# Interface mutations in a minibinder against a bacterial nuclease domain protein

The starting design is a helical minibinder of 65 residues that rests its first, third and fourth helices on a bacterial Phage-Barnase-EndoU-ColicinE5/D-RelE like nuclease 3 domain-containing protein, possibly represented here by a single domain. All structures and binding outcomes below are computed predictions, not measurements.

Target sequence: MSQKYYLEAATPLGKKIHTTKSYWNYIVNRKHPEIKNQKHKAIETLTNPDTIKQSQVDEKVFLYYQKITDKYFCIVAKHLDVNGYIVTAYITKKLAKGKIIWQSQAKLSYSRQKRYNFFTNPV

Starting design: NLTKKEKIFKKQLKFMLAYKQGKVKPTKENMKKAGLKSQEEFEDVQEMVKMFDEKTFKQLIKELQ

This is the structural model for those sequences.
Amino acid sequence: MSQKYYLEAATPLGKKIHTTKSYWNYIVNRKHPEIKNQKHKAIETLTNPDTIKQSQVDEKVFLYYQKITDKYFCIVAKHLDVNGYIVTAYITKKLAKGKIIWQSQAKLSYSRQKRYNFFTNPV
Amino acid sequence: NLTKKEKIFKKQLKFMLAYKQGKVKPTKENMKKAGLKSQEEFEDVQEMVKMFDEKTFKQLIKELQ
């Protein structure tokens, strides 16, 4: 039996994000060839991101970032009730605009931990 | 020009759009008639119809014109 999802990962926000082989290949072949052969990095970015931002235009869209040398691997995901799916993926030099809603503990300075911990403080 | 994989994906999108419009049932027989061959392709269709709406399928098809 083949696996239902080509890619699936649980994120720090408690969502299981998935995609199909057909859709991942579309992203790679048509939109972002730089992520070819990087399924493993997509899983790692979803599972162990450095930073998660919420989109300014769609409150259900989240950008998962992981630093790679001088760039970032980014997974854009849409969250649904209990799961979610990959919207797109790419490598970029800088983070898009958006509210930081989650930061890994290794990234937080001691003095700023209250604003960026797993349970985001109010503005 | 579309690659072989992009042509298959376009077939899947057109089938899923037809399903969302109520024009076809998502049976293996109907998917085979639409030019889809493998169990993996069938399973991808079954999942993608849950992921995307009709507007998204139309947009993706347009991007593969």

Binder Phe9, Phe52, Leu60 and Leu64 lie against a patch formed by target Tyr23, Tyr26 and Tyr85. Along binder helix 3, Glu40 pairs with target Lys21, Asp44 hydrogen-bonds to target Ser22, and Glu47 to target His18. Binder Met48 and Met51 add nonpolar contacts, while Lys50 sits near the like-charged target Lys4. In helix 1, binder Glu6 forms a salt bridge with target Arg30.

Every mutation is in the binder. Each variant is built on and compared with the working design, the best one so far.

## The tyrosine patch

The variant p.Phe9Ile + p.Glu43Arg + p.Phe52Glu ranks far worse than the starting design. Binder Phe9 ordinarily meets target Ser22, Tyr23 and Tyr26, and Phe52, in a loop, meets target Tyr23 and Tyr85; binder Glu43 has no consistent partner. The variant cannot be placed reliably on the target. Removing both rings and putting a charge beside the tyrosines is a plausible cause, though the mutations cannot be separated.

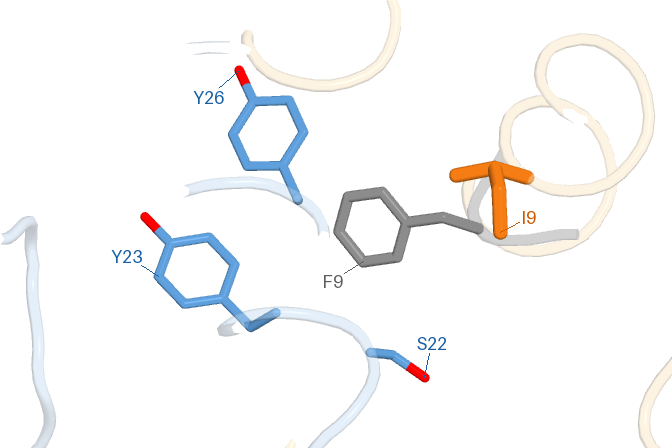
Binder p.Phe9Ile, overlaid on the earlier design's pose, is shown by target Ser22, Tyr23 and Tyr26, with the old side chain gray, the new one orange and target residues blue. Only one of the repeated predictions is pictured each time, with dashes for its possible hydrogen bonds; the description keeps to bonds found in a majority of the models.

The combination p.Glu40Thr + p.Phe52Tyr + p.Leu64Val is predicted to destabilize the complex greatly. Threonine cannot reproduce the salt bridge from binder Glu40 to target Lys21, and valine has less reach than binder Leu64, which rests on target Tyr26 and Arg30. Tyrosine adds a hydroxyl to the loop's ring. No dependable binding mode emerges to show which matters.

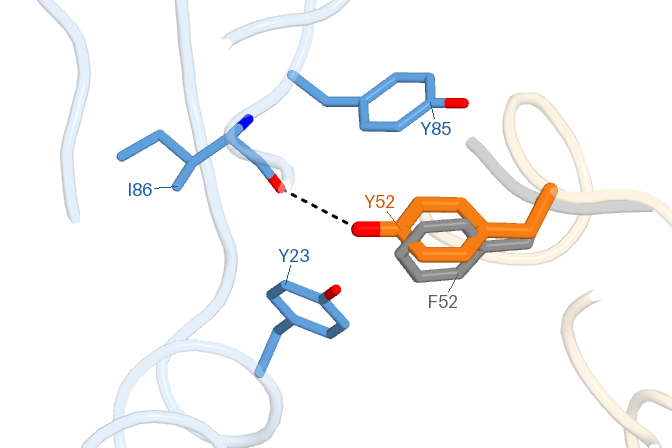
Binder p.Phe52Tyr is shown with target Tyr23, Tyr85 and Ile86.

On its own, p.Phe52Tyr ranks worse. The added hydroxyl is enough to leave the binder's placement uncertain. By inference, the site against target Tyr23 and Tyr85 suits a wholly nonpolar ring, perhaps because a hydroxyl lacks room or a hydrogen-bonding partner there.

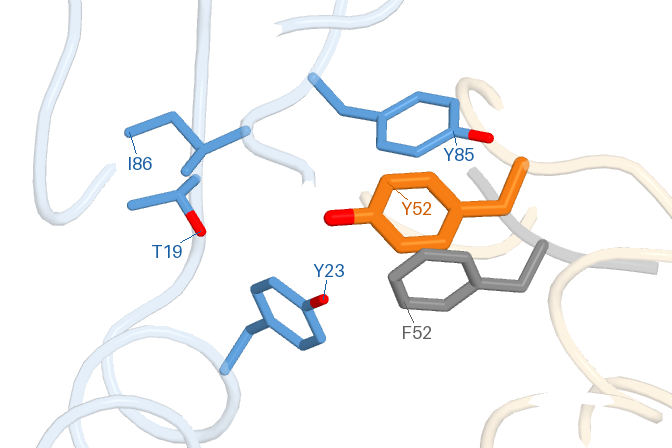
Target Thr19, Tyr23, Tyr85 and Ile86 are drawn around binder p.Phe52Tyr.

## Polar contacts and helix 4

With p.Glu6Met + p.Glu47Gln + p.Leu60Gln, the design ranks much worse. The mutations remove the charge facing target Arg30, neutralize the residue bonded to target His18, and put a polar amide where binder Leu60 covers target Tyr26. Any of these could contribute, and the modelled complex is too uncertain to distinguish them.

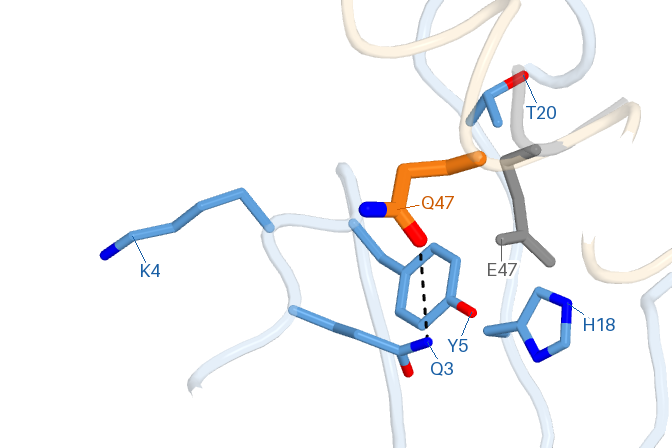
Binder p.Glu47Gln appears with target Gln3, Lys4, Tyr5, His18 and Thr20.

A large destabilization is predicted for p.Asp44His + p.Glu47Arg + p.Leu64Asp. Binder Asp44 normally accepts hydrogen bonds from the backbone and side chain of target Ser22, an arrangement that a bulkier histidine is unlikely to copy. Binder Arg47 brings positive charge toward target Lys4, and Asp64 replaces a nonpolar contact with target Tyr26. These explanations remain inferences, as the variant has no reliable pose.

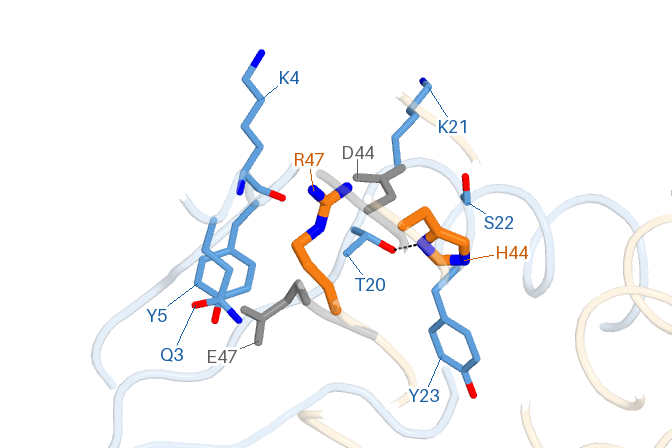
Binder p.Glu47Arg and p.Asp44His are shown with target Gln3, Lys4, Tyr5 and Thr20 through Tyr23.

The single mutation p.Glu6Asp ranks better and enters the working design. The shorter acid keeps the salt bridge from helix 1 to target Arg30. Elsewhere, binder Phe9 loses its contact with target Tyr23, and binder Gln12 its hydrogen bond to target Ser22. These contacts do not explain the gain.

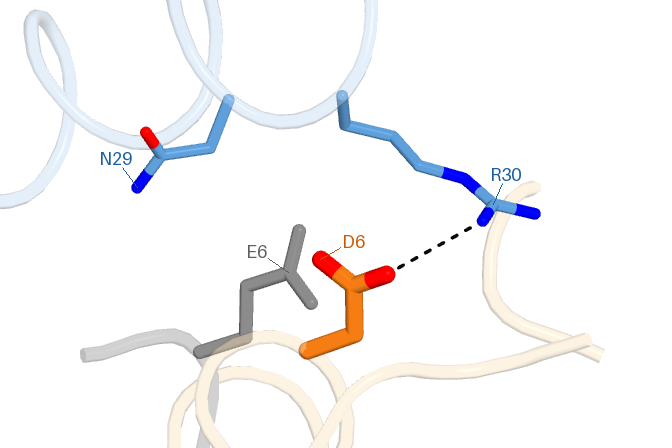
Binder p.Glu6Asp is shown beside target Asn29 and Arg30.

Introducing p.Glu47Asn leaves the ranking essentially unchanged. Binder Glu47 lies on target Tyr5, His18 and Thr20 and hydrogen-bonds to the histidine. Asparagine instead touches target Gln3 and Tyr5 and bonds to the backbone of target Lys4. One set of contacts apparently substitutes for the other, and the working design keeps Glu47.

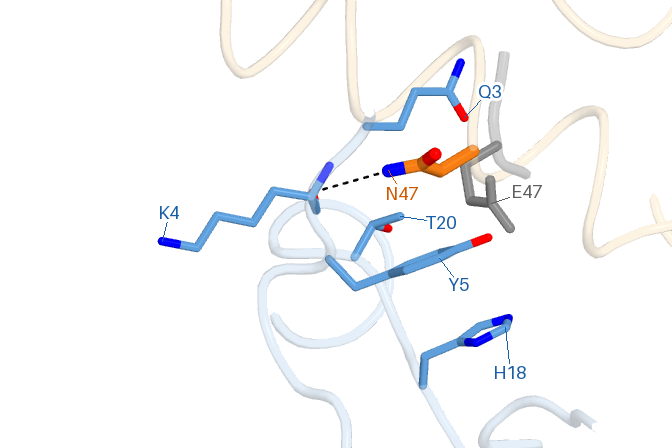
Target Gln3, Lys4, Tyr5, His18 and Thr20 are drawn near binder p.Glu47Asn.

The variant p.Glu47Asp + p.Leu60Gly + p.Leu64Gln ranks far worse. In the working design, binder Leu60 covers target Tyr23 and Tyr26, and Leu64 covers target Tyr26 and Arg30. Glycine removes a side chain and tends to weaken helices, while glutamine is polar. The variant's position is unresolved. Since binder position 47 has tolerated a shorter residue, the helix 4 mutations are the likelier cause.

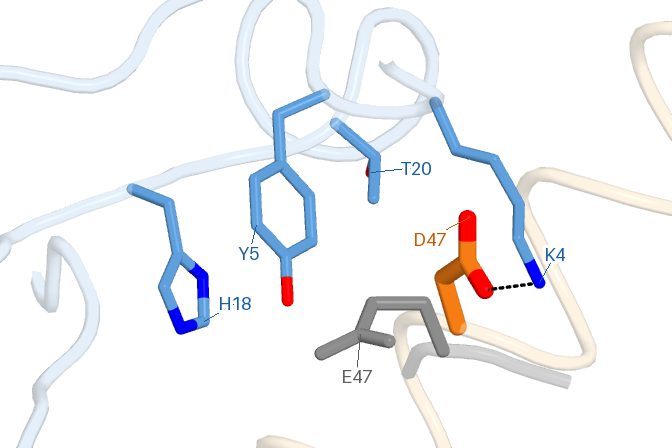
Binder p.Glu47Asp is shown with target Lys4, Tyr5, His18 and Thr20.

## The rim near target Asn29, Arg30 and Lys4

For p.Leu2Tyr + p.Glu40Gln + p.Leu64Ala, the prediction is a greatly destabilized complex. Binder Leu2 only grazes target Arg30, and Glu40 now makes little contact with target Lys21. Alanine at binder position 64 removes the most substantial packing, against target Tyr26 and Arg30. That makes it the leading suspect, although it is not isolated and no trustworthy pose results.

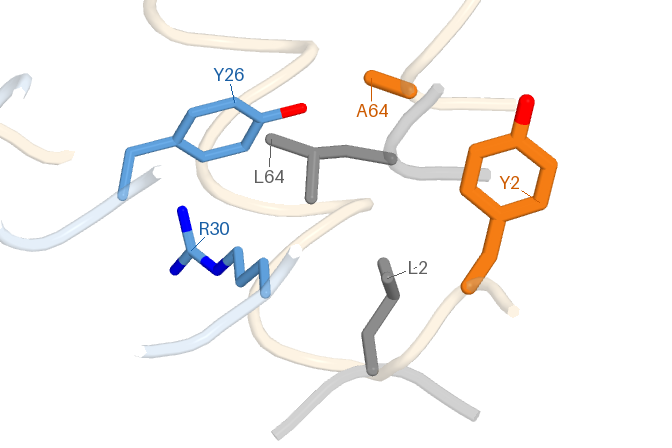
Binder p.Leu64Ala and p.Leu2Tyr appear with target Tyr26 and Arg30.

Truncation by p.Lys5Ala ranks worse. Binder Lys5, in helix 1, brushes target Asn29, whereas alanine makes no lasting contact. So faint an interaction hardly explains the result, though the lysine's length or charge may contribute.

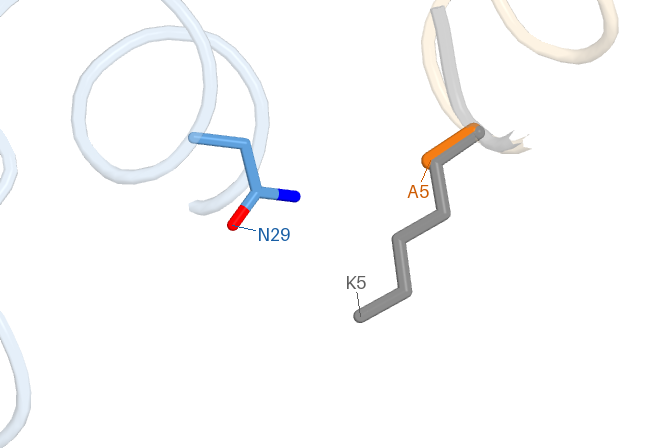
Binder p.Lys5Ala is shown next to target Asn29.

Together, p.Met16Gln + p.Glu47Asn + p.Lys50Glu rank far better, and all three are carried into the working design. Binder Lys50 has no steady partner, but Glu50 forms a salt bridge with target Lys4. Binder Asn47 trades the bond to target His18 for packing and a backbone hydrogen bond at that same lysine. Binder position 16 stays out of contact.

Elsewhere, binder Lys5 and Asp6 settle against target Asn29 and Arg30, respectively. Binder Gln12 regains its bond to target Ser22, while Asp44 and Met48 stop packing against that serine. Because p.Glu47Asn alone is neutral, the charge reversal near target Lys4 is an attractive explanation, but its share is not isolated.

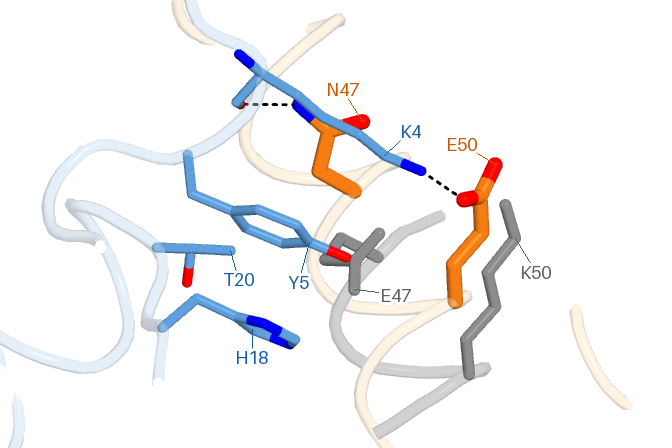
Binder p.Glu47Asn and p.Lys50Glu are shown with target Lys4, Tyr5, His18 and Thr20.

## The target strands and adjoining helix

The set p.Asp6Glu + p.Glu50Lys + p.Met51Gln is predicted to destabilize the complex strongly. Binder Glu6 retains the contacts with target Arg30, but Lys50 gives up the salt bridge to target Lys4. Binder Met51 spans target His18, Thr19, Thr20, Tyr23 and Tyr85; glutamine keeps only Tyr85 and a hydrogen bond to His18. Binder Leu60 and Leu64 also lose some packing. The helix 3 mutations seem the likelier cause.

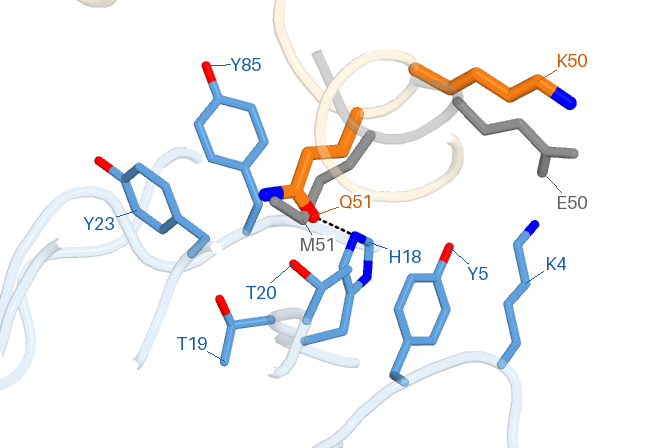
Binder p.Met51Gln and p.Glu50Lys appear with target Lys4, Tyr5, His18, Thr19, Thr20, Tyr23 and Tyr85.

With p.Asn47Leu, the design ranks about the same, so asparagine stays. Leucine lies on target Gln3 and Tyr5 instead of bonding to the backbone of target Lys4. The salt bridges from binder Glu50 to target Lys4 and from binder Glu63 to target Lys31 also disappear. New nonpolar contact may compensate, but the result cautions against treating either bridge as essential.

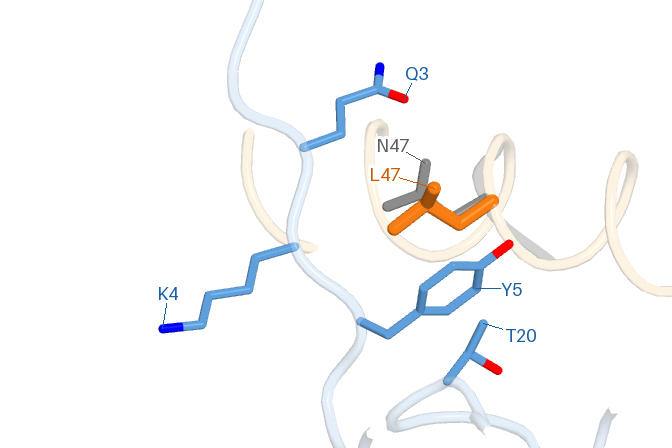
Target Gln3, Lys4, Tyr5 and Thr20 are drawn around binder p.Asn47Leu.

The variant p.Lys5His + p.Met48Ile + p.Leu60Lys ranks much worse. Histidine replaces the binder lysine on target Asn29, and a branched isoleucine replaces the flexible methionine on target Thr20 and Tyr23. Binder Lys60 would put a charge against target Tyr23 and Tyr26. Burying it could be costly, but without a credible pose the cause stays open.

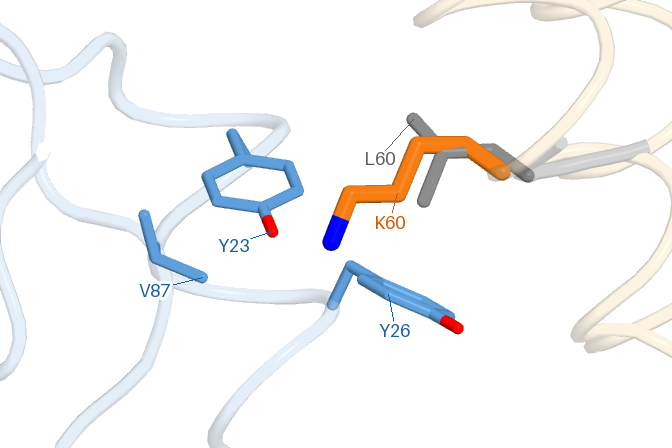
Binder p.Leu60Lys, overlaid on the earlier design's pose, is shown with target Tyr23, Tyr26 and Val87.

Combining p.Leu2Glu + p.Lys5Thr + p.Phe9Trp is predicted to destabilize the complex. Binder positions 2 and 5 lose touch with target Arg30 and Asn29, respectively. Tryptophan keeps the phenylalanine's contacts with target Ser22 and Tyr26 and extends to target Asn25, while binder Gln12 loses its bond to target Ser22. The larger ring need not be responsible, since removing binder Lys5 has already ranked worse on its own.

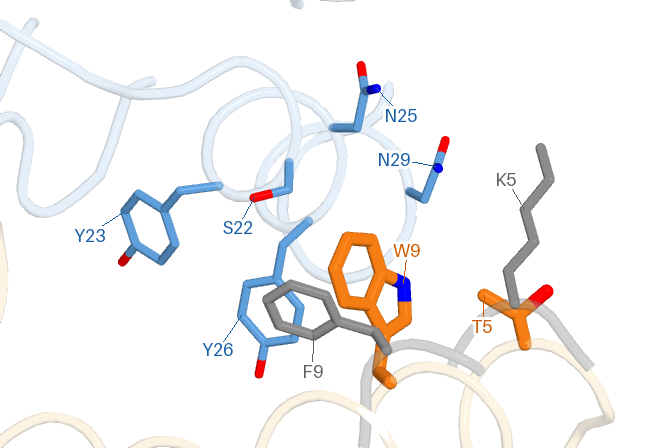
Binder p.Phe9Trp and p.Lys5Thr are shown with target Ser22, Tyr23, Asn25, Tyr26 and Asn29.

Alone, p.Met51Glu ranks far worse. Like glutamine, glutamate hydrogen-bonds to target His18 and touches target Tyr85 but leaves target Thr19, Thr20 and Tyr23. A new bond from binder Thr56 to target Tyr85 does not offset the change. The site appears to favor broad nonpolar coverage over a polar bond, and partly burying a charge may add to the cost.

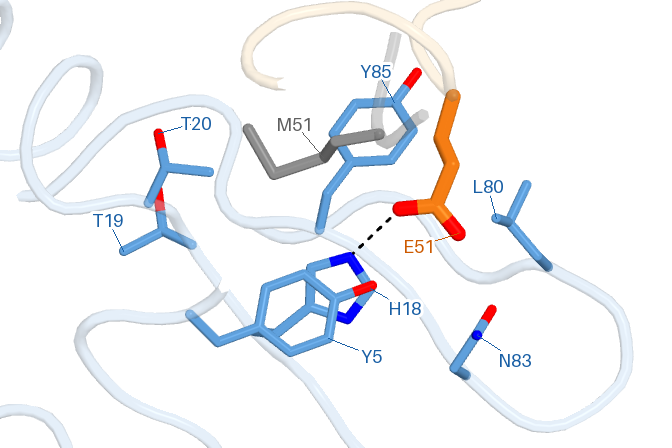
Binder p.Met51Glu appears with target Tyr5, His18, Thr19, Thr20, Leu80, Asn83 and Tyr85.

## Target Arg30 and the neighboring tyrosines

The reversion p.Asp6Glu makes no appreciable difference to the ranking, and Asp6 is retained. Both acids lie against target Arg30 and form the salt bridge. The earlier advantage of aspartate therefore seems to depend on the surrounding sequence. This result also points to binder positions 50 and 51 as the source of the loss in the combination containing this reversion.

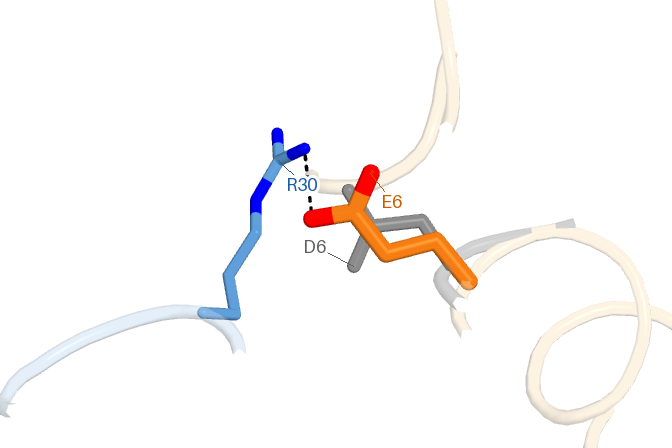
Binder p.Asp6Glu is shown beside target Arg30.

Severe destabilization is predicted for p.Phe52Ala. A methyl group cannot fill the space the ring occupies against target Tyr23 and Tyr85, and the binder no longer adopts a well-defined position. Taken with the tyrosine result, this suggests that the site needs both bulk and nonpolar character.

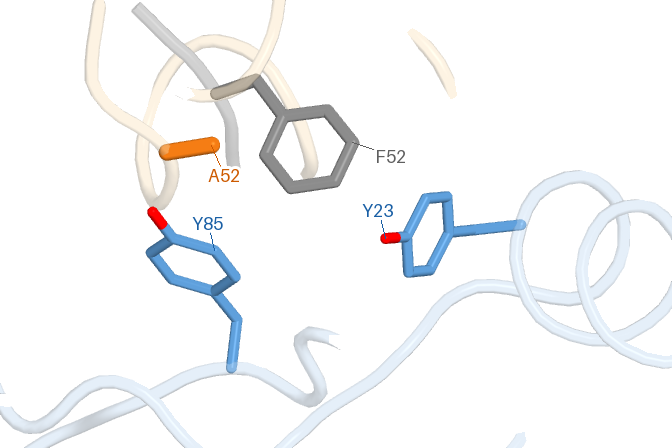
Binder p.Phe52Ala is shown with target Tyr23 and Tyr85.

The variant p.Lys5Ile + p.Phe9Tyr + p.Leu64Tyr ranks far worse. Binder Ile5 only skims target Asn29. Binder Tyr9 keeps its contacts and adds a hydrogen bond to the backbone of target Ser22, while Tyr64 still rests on target Tyr26 and Arg30. Binder Gln12 loses its bond to target Ser22, and Asp6 its packing on target Arg30. The larger side chains may shift the helices, but the contacts do not account for so large a drop.

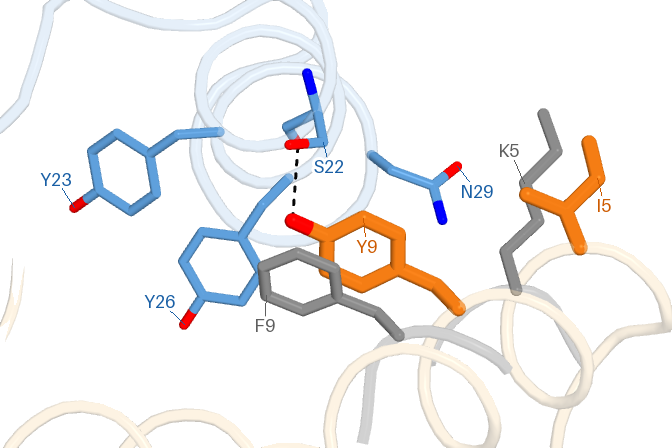
Binder p.Phe9Tyr and p.Lys5Ile appear with target Ser22, Tyr23, Tyr26 and Asn29.

## The resulting interface

The best design overall carries p.Glu6Asp + p.Met16Gln + p.Glu47Asn + p.Lys50Glu. It ranks far better than the starting design, and its interface is predicted with confidence.

Final design: NLTKKDKIFKKQLKFQLAYKQGKVKPTKENMKKAGLKSQEEFEDVQNMVEMFDEKTFKQLIKELQ

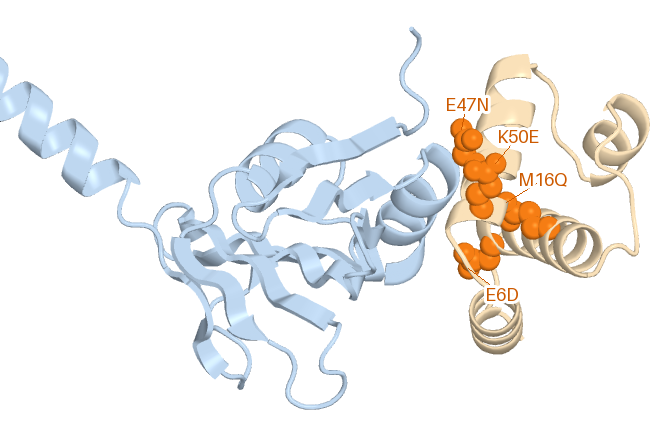
The whole final complex is shown with the target pale blue, the binder pale orange and the side chains that differ from the start as orange spheres.

The predictions favor a nonpolar center over target Tyr23, Tyr26 and Tyr85. Single mutations give the clearest support to binder Phe52, a ring without a hydroxyl, and Met51, a flexible nonpolar chain reaching across the target's strands. Binder Phe9, Met48, Leu60 and Leu64 complete this surface. Every variant that alters them ranks lower, although always with other mutations present.

Around that center, the predictions favor an acid of either length at binder position 6, facing target Arg30, and lysine at position 5, by target Asn29. Binder Asp44 supplies a compact hydrogen-bond acceptor for the backbone of target Lys21 and Ser22. Glutamate appears preferable to lysine at binder position 50, near target Lys4, though this is never tested alone. Binder position 47 is permissive, accepting glutamate, asparagine or leucine.

The changes to avoid, by these predictions, are shrinking the central side chains, making them polar or charged, and trading broad packing against the target's tyrosines for an extra hydrogen bond.